# Nanobody design against a molybdopterin converting factor subunit

The target is the molybdopterin converting factor small subunit from Dinghuibacter.

Target sequence: MTVLVFGQIAELCGSPTLTAEAPDTDTLDTVLKSRYPGLAGLTYVIAVDQKTVRANTPLHSSSVVALLPPFSGG

Starting nanobody, numbered sequentially along the chain: QVQLVESGGGSVQAGGSLRLSCAASGNTSSIQLMGWFRQGPGKEREGVASIILAVSVTYYTDSVKGRFTISQDNAKNTIYLQMNSLKPEDTAMYFCAGALEVTSGILSVEEYDYWGRGTQVTVSS

A model of the two together, with the target as the first chain:
């Protein structure tokens, strides 16, 4: 699947998009941190299908996934 | 260059609804984030809602959560703000804004690169 990345994450990865396959977001996070060790030093949230997620979330081939900077409420 | 044009402002009684539109034109493919800001009389401009266009992830300031909804129509390069349960304190000039980059300041004025001229919303009691 394609994973969209923004801000410092895109700069670290050298691309606005990454390609990865994982059955869920915990596995995806592990796979991406293995490929891009610098991600472990960044704070980010995962969004799946238009919503940020806080718990391990299943992924499908049709899932739209992004790594986003964390945002404060104001 | 990007141009942003707001519409849909007006006067409404408290408890009423309005829907704002913002049409983007020009080099719109460079915009990653769009949002709505407002400025009341004698107040500083504040973020209301924003949307990351590529993934449709939305954010809201606390005072409008549950009442306002930001959305987009990618085919028209347009975002909307549906404002329900309006209160007199929502009275402000509402501005559409666009940003070239997504940063942690998703509702911060200084993080947005392009601005519309604004549309007035007035809520009477």
């Amino acid at each position: 699947m394609t994973v969209l990345v923004f801000g410092q994450i895109a700069e670290l990865c050298g691309s606005p998009t990454l390609t990865a396959e994982a059955p869920d977001t915990d596995t995806l996070d592990t796979v991406l941190k293995s490929r891009y060790p610098g991600l472990a030093g960044l704070t980010y949230v995962i969004a799946v299908d238009q919503k940020t997620v806080r718990a391990n979330t299943p992924l499908h081939s049709s899932s739209v996934v992004a790594l986003l900077p964390p945002f404060s409420g104001g | 260059q990007v141009q942003l044009v707001e519409s849909g402002g007006g006067s409404v009684q408290a408890g009423g609804s309005l829907r704002l539109s913002c049409a983007a034109s020009g080099n719109t493919s460079s915009i990653q984030l769009m949002g709505w800001f407002r400025q009341g009389p004698g107040k500083e401009r504040e973020g209301v809602a924003s949307i990351i266009l590529a993934v449709s992830v939305t954010y809201y300031t606390d005072s409008v959560k549950g009442r306002f909804t930001i959305s987009q129509d990618n085919a028209k390069n347009t975002i909307y703000l549906q404002m329900n349960s309006l209160k007199p304190e929502d009275t402000a000039m509402y501005f559409c804004a666009g940003a070239l980059e997504v940063t942690s300041g998703i509702l911060s004025v200084e993080e947005y690169d392009y601005w519309g001229r604004g549309t007035q919303v007035t809520v009477s009691s």

Every structure and binding outcome described here is computed, not measured.

## S to T at position 104

The binder's S104, in CDR3, grazes the target's loop from P69 to S72. Changing it to T is predicted to be harmless, and the starting design remains the parent sequence. T104 still brushes target P70, F71 and S72, so there seems to be room for a methyl group but little to gain.

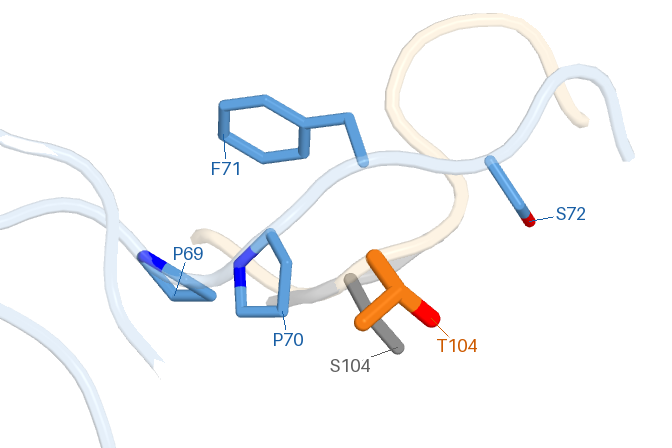
S to T at position 104 beside target P69 to S72, with the old side chain gray, the new one orange and target residues blue. Only one of the repeated predictions is pictured each time, with dashes for its possible hydrogen bonds; the text goes by what most predictions agree on, which may be fewer bonds.

## D to N at position 113

The binder's D113, also in CDR3, makes no lasting contact with the target. The predicted effect of N is neutral, and the parent sequence stays. N113 is equally uninvolved, suggesting that this charge matters little.

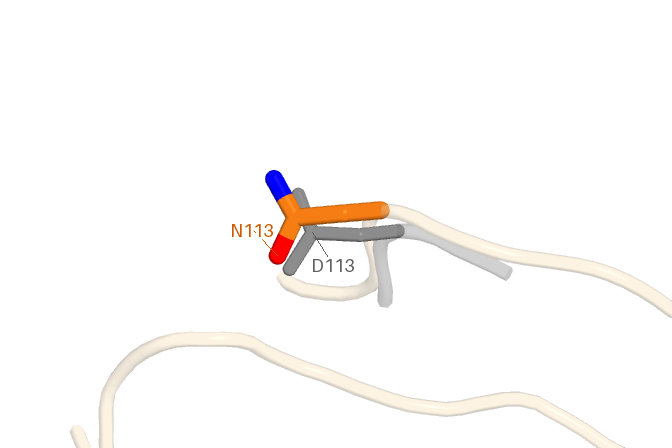
D to N at position 113, with no target residue near enough to draw.

## V to K at position 102

The binder's V102, in CDR3, rests against target F6, P69 and F71. The K mutant is far less likely to bind, by the model, and is dropped. No reliable complex emerges, probably because a long, charged side chain suits this hydrophobic patch poorly.

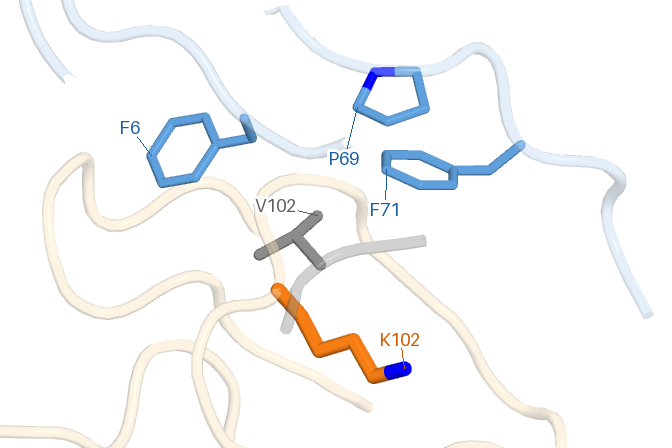
V to K at position 102, overlaid on the parent's pose near target F6, P69 and F71.

## S to F at position 104

Here F replaces the binder's S104, which skims target P69 to S72. This change is predicted to impair binding severely and is discarded. The model cannot place the mutant with confidence. Since T is tolerated, the likely problem is the bulk of the ring.

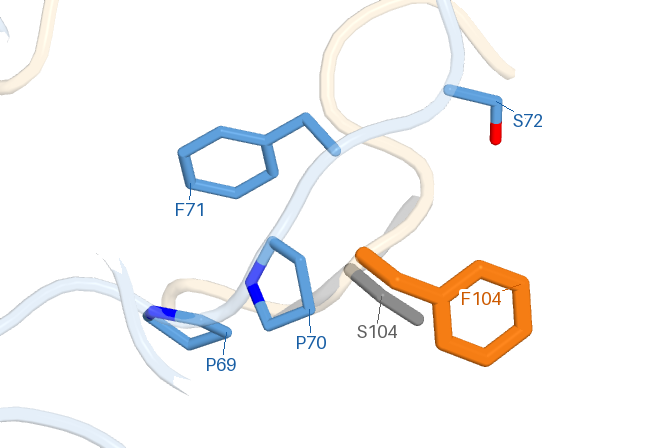
S to F at position 104 beside target P69 to S72.

## I to V at position 52 and S to K at position 56

In the binder's CDR2, I52 contacts target F6, L68 and F71, while S56 lies against target Q50. The double mutant outperforms the start in silico and becomes the parent sequence.

V52 keeps target F6 and L68, and K56 keeps Q50. Binder V52 and V102 both let go of target F71, while binder V55 gains L4 on a target strand. The smaller valine may let CDR2 settle differently, but neither change can be credited separately.

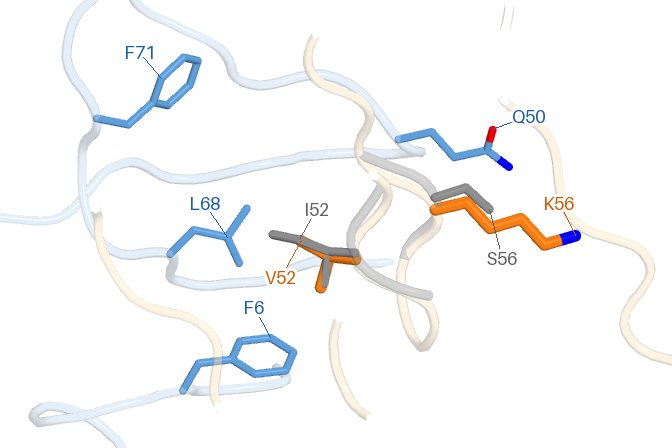
I to V at position 52 and S to K at position 56, with target F6, Q50, L68 and F71.

## K to R at position 56

The binder's K56 leans on target Q50. Swapping it for R leaves predicted binding about the same, so K stays. R56 meets the same glutamine, and either long, basic side chain appears to serve.

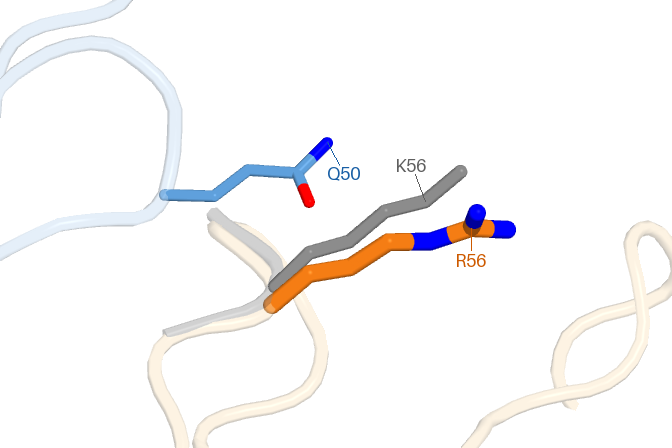
K to R at position 56 beside target Q50.

## T to D at position 58

The binder's T58, in CDR2, has no persistent target contact. D is predicted to improve binding and joins the parent sequence.

D58 stays clear of the target too, but binder V52 regains target F71, and binder Y59 now meets target S72 and hydrogen-bonds to the backbone of G73. The effect is presumably indirect, perhaps through the way CDR2 sits.

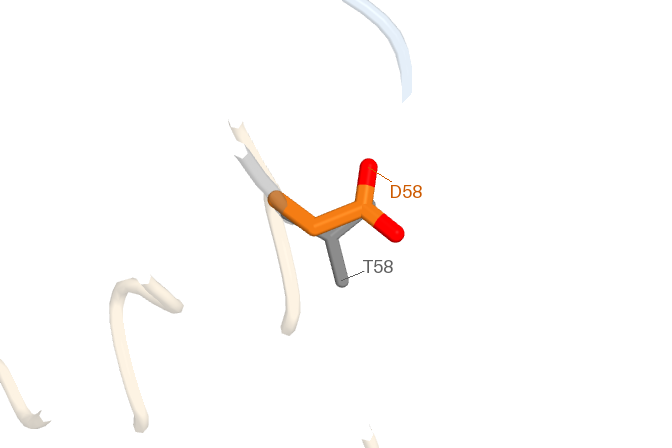
T to D at position 58, with no target residue within drawing range.

## I to H at position 106

The binder's I106, in CDR3, sits against target F71. The H mutant underperforms the parent sequence in silico and is set aside. H106 still reaches F71, but the contacts that came with D58 disappear. The more polar imidazole may be a poorer partner for this phenyl ring.

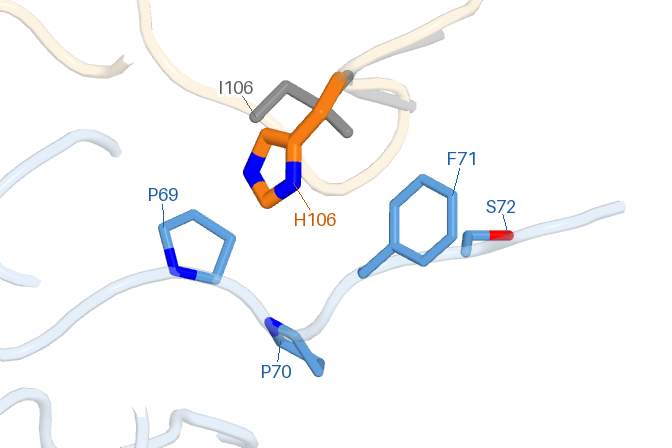
I to H at position 106 beside target P69 to S72.

## K to W at position 56 and L to Q at position 107

The binder's K56 touches target Q50, and its L107, in CDR3, touches target G73. The predicted effect of changing both is negative, so neither is kept. W56 retains Q50, whereas Q107 has no stable partner. Losing the leucine contact could explain the result, but so could trading a charge for a bulky ring at 56.

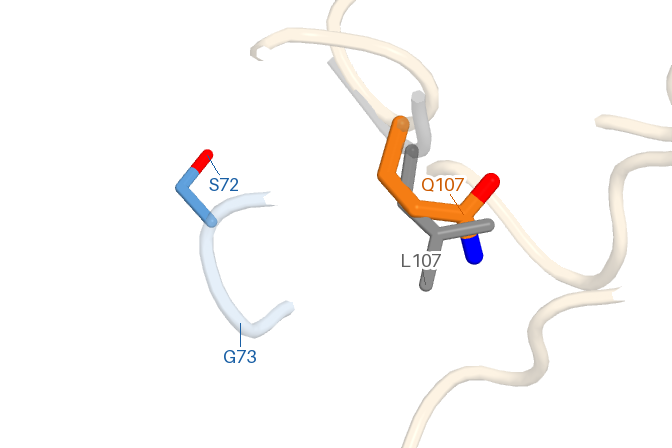
L to Q at position 107 near target S72 and G73.

## Q to L at position 32 and V to S at position 102

The binder's Q32, in CDR1, lightly touches target F6, and its V102 lies against F6 and P69. Together the changes are predicted to be very harmful, and both are dropped. The model finds no convincing arrangement for this complex. A polar serine on the hydrophobic patch is a plausible cause, though L32 may contribute.

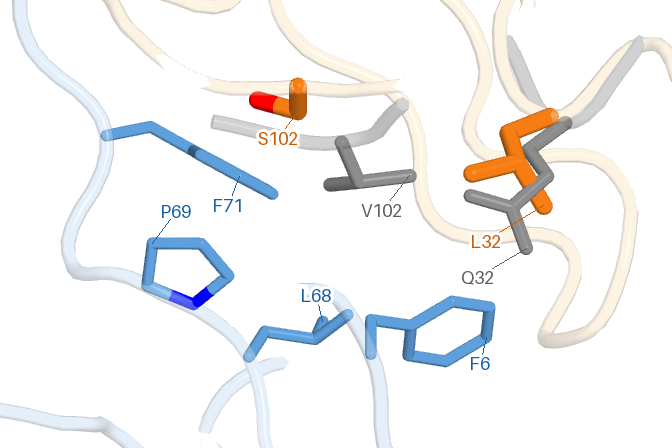
Q to L at position 32 and V to S at position 102, overlaid on the parent's pose with target F6, L68, P69 and F71.

## V to W at position 52

The binder's V52 nestles against target F6 and F71. With W here, the nanobody is much less likely to bind, by the model, so V stays. No dependable binding mode is found. A site that accepts I and V probably lacks room for an indole.

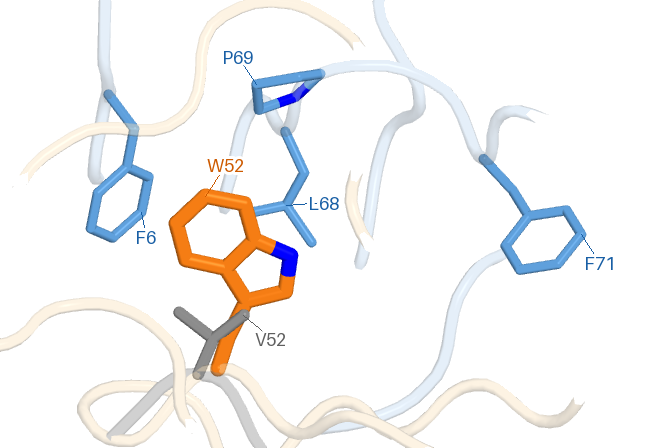
V to W at position 52 among target F6, L68, P69 and F71.

## I to Y at position 106

This time Y replaces the binder's I106, the neighbour of target F71. The mutant outperforms the parent sequence by a wide margin in silico and takes its place.

Y106 lies against target P69 and F71 and hydrogen-bonds to the P69 backbone, while binder L107 also reaches F71. Tyrosine probably succeeds by offering a broad ring and a hydroxyl able to reach the backbone, which the shorter histidine cannot match. The contacts that came with D58 vanish here too, so their loss alone is unlikely to explain the H result.

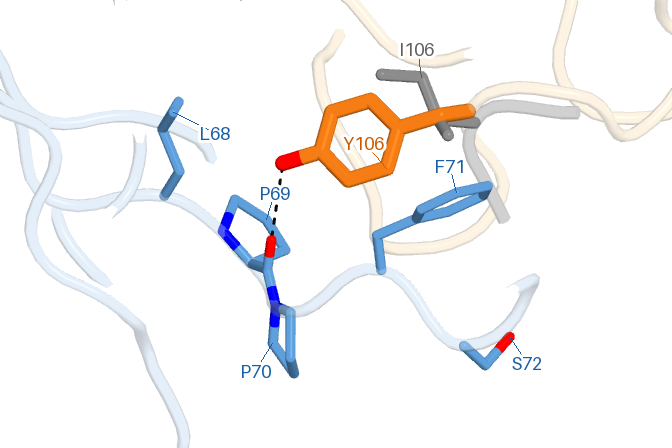
I to Y at position 106 beside target L68 to S72.

## A to P at position 54 and V to M at position 55

In CDR2, the binder's A54 brushes target L4 and F6, and its V55 rests on target L4 and A66. The pair is predicted to impair binding greatly and is not adopted.

P54 contacts L4 and M55 adds F6 to its partners, but binder V52 loses target L68. A rigid proline or a longer methionine may displace CDR2 from the target's strands, and this mutant cannot tell us which.

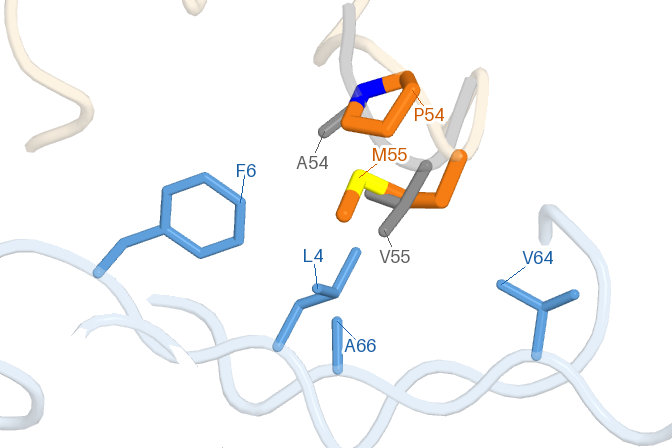
A to P at position 54 and V to M at position 55, with target L4, F6, V64 and A66.

## V to A at position 102 and T to L at position 103

The binder's V102 contacts target F6 and P69, and its T103 just grazes P69. The predicted effect is strongly negative, and the parent sequence stands.

A102 keeps F6 but loses P69, L103 only skims target G7 and P69, and binder V55 picks up F6. Alanine may be too small to span the patch, although the leucine could share the blame.

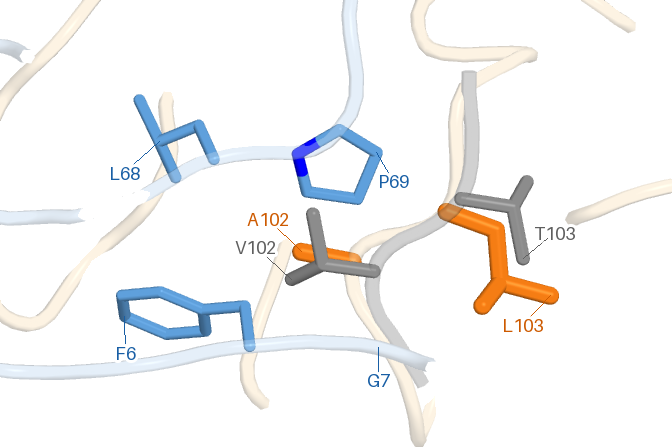
V to A at position 102 and T to L at position 103, with target F6, G7, L68 and P69.

## D to N at position 113, alongside Y106

In the current parent sequence, binder D113 still has no regular target partner. N is again predicted to make little difference and is not retained. It forms no lasting contact either, consistent with a position outside the interface.

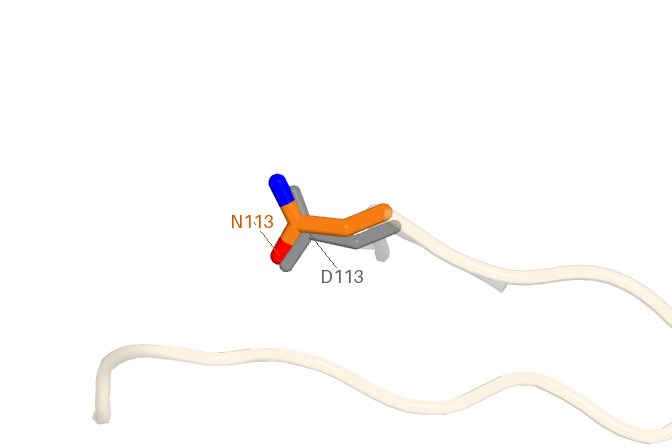
D to N at position 113, with no target residue close enough to show.

## V to D at position 102 and T to S at position 103

These changes replace binder V102, on target F6 and P69, and binder T103, at the edge of P69. The mutant underperforms badly in silico and is discarded. Its placement on the target is uncertain. Burying a carboxylate against nonpolar rings is the likelier cost, though the milder change at 103 is not tested alone.

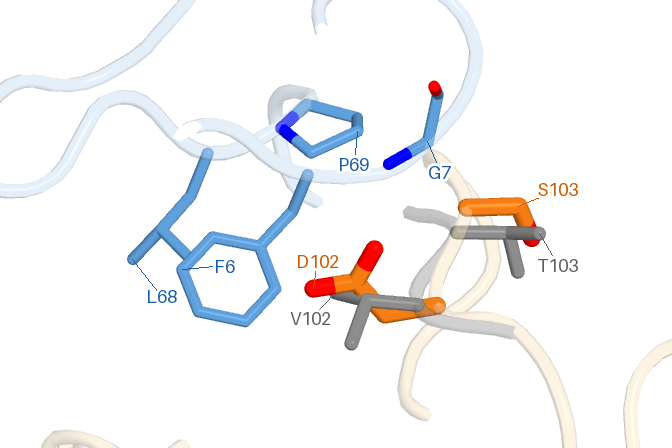
V to D at position 102 and T to S at position 103, with target F6, G7, L68 and P69.

## K to R at position 56, alongside D58 and Y106

The binder's K56 still lies against target Q50. R is once more predicted to be harmless, with no clear benefit, and K remains. The Q50 contact persists, so the two residues again look interchangeable.

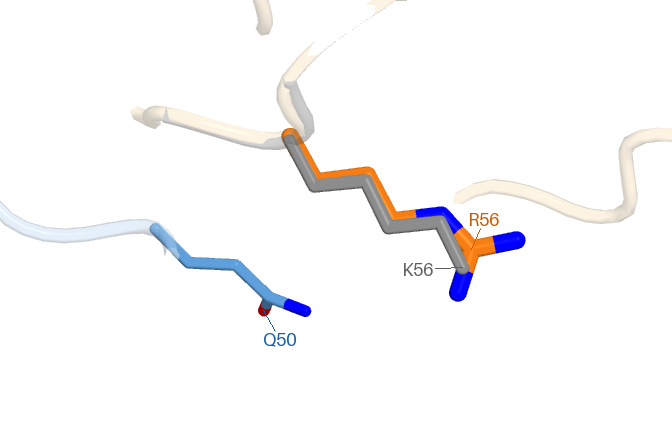
K to R at position 56 next to target Q50.

## Y to A at position 59

The binder's Y59, in CDR2, lies against target F71. Trimming it to A is predicted to be harmful, so Y stays. A59 still touches F71 and binder V57 now joins it, but binder L107 loses that contact. The tyrosine ring probably covers F71 in a way a methyl group cannot.

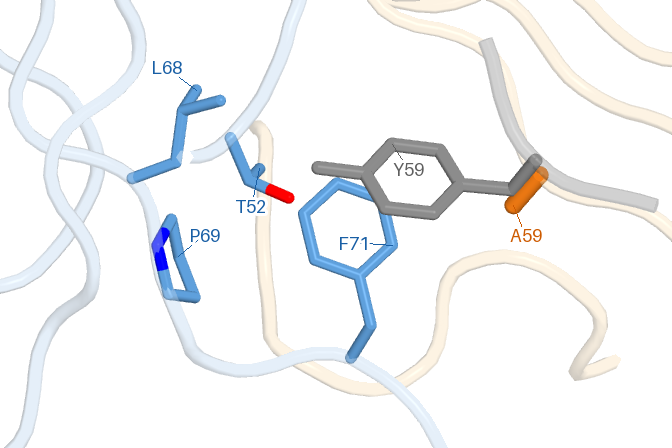
Y to A at position 59 with target T52, L68, P69 and F71.

## Y to N at position 59 and L to F at position 107

The binder's Y59 and L107 both contact target F71. This mutant is less likely to bind, by the model, and is not kept. N59 and F107 both still touch F71, so the contacts do not explain the decline. Losing the ring at 59 would fit the alanine result, but F107 may also matter.

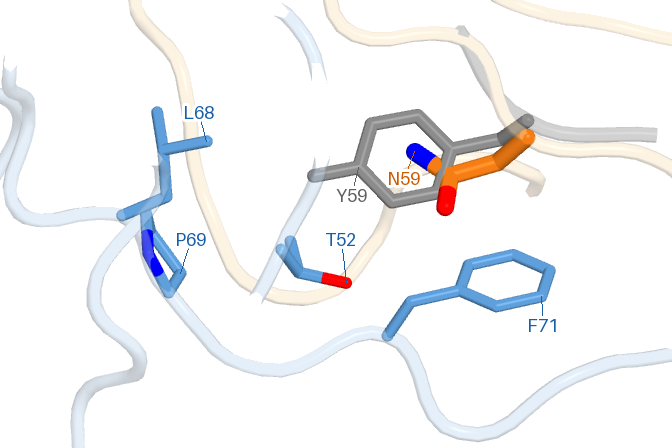
Y to N at position 59 with target T52, L68, P69 and F71.

## The resulting design

The best design carries I to V at position 52, S to K at position 56, T to D at position 58 and I to Y at position 106. It far outperforms the start in silico, and its interface is modelled with confidence.

Final sequence: QVQLVESGGGSVQAGGSLRLSCAASGNTSSIQLMGWFRQGPGKEREGVASIVLAVKVDYYTDSVKGRFTISQDNAKNTIYLQMNSLKPEDTAMYFCAGALEVTSGYLSVEEYDYWGRGTQVTVSS

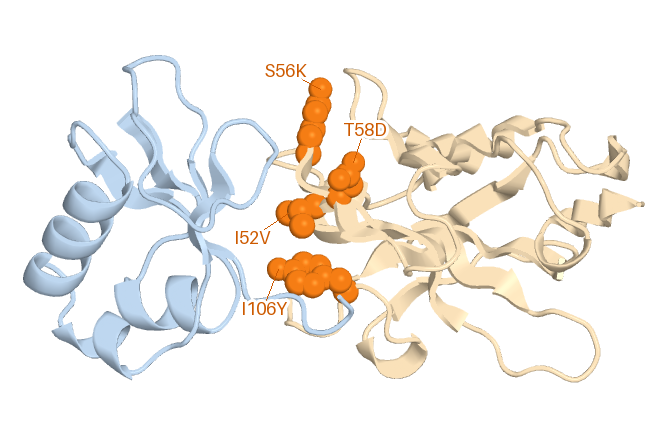
The final complex, with the target pale blue, the binder pale orange and the side chains that differ from the start as orange spheres.

## What this target wants from a binder

The predictions favor close, mostly nonpolar coverage of target F6, L68, P69 and F71. Binder V52 spans F6 and L68, and V102 spans F6 and P69, both with compact, branched side chains. Tyrosine is favored at 59, against F71, and especially at 106, where it covers P69 and F71 and hydrogen-bonds to the target backbone. L107 adds to the cover on F71.

Around this core, binder Q32 meets target F6, V55 meets L4 and A66, and V57 meets Q50 and L68. K or R suits position 56 beside target Q50, and D is favored at 58 despite making no steady contact. Position 104 accepts a small S or T, and 113 accepts D or N.

The predictions argue against large rings at 52 and 104, histidine at 106, and small replacements for Y59. Every mutant that replaces V102 fares much worse, though only K is tested alone. P54 with M55 and W56 with Q107 are disfavored as pairs.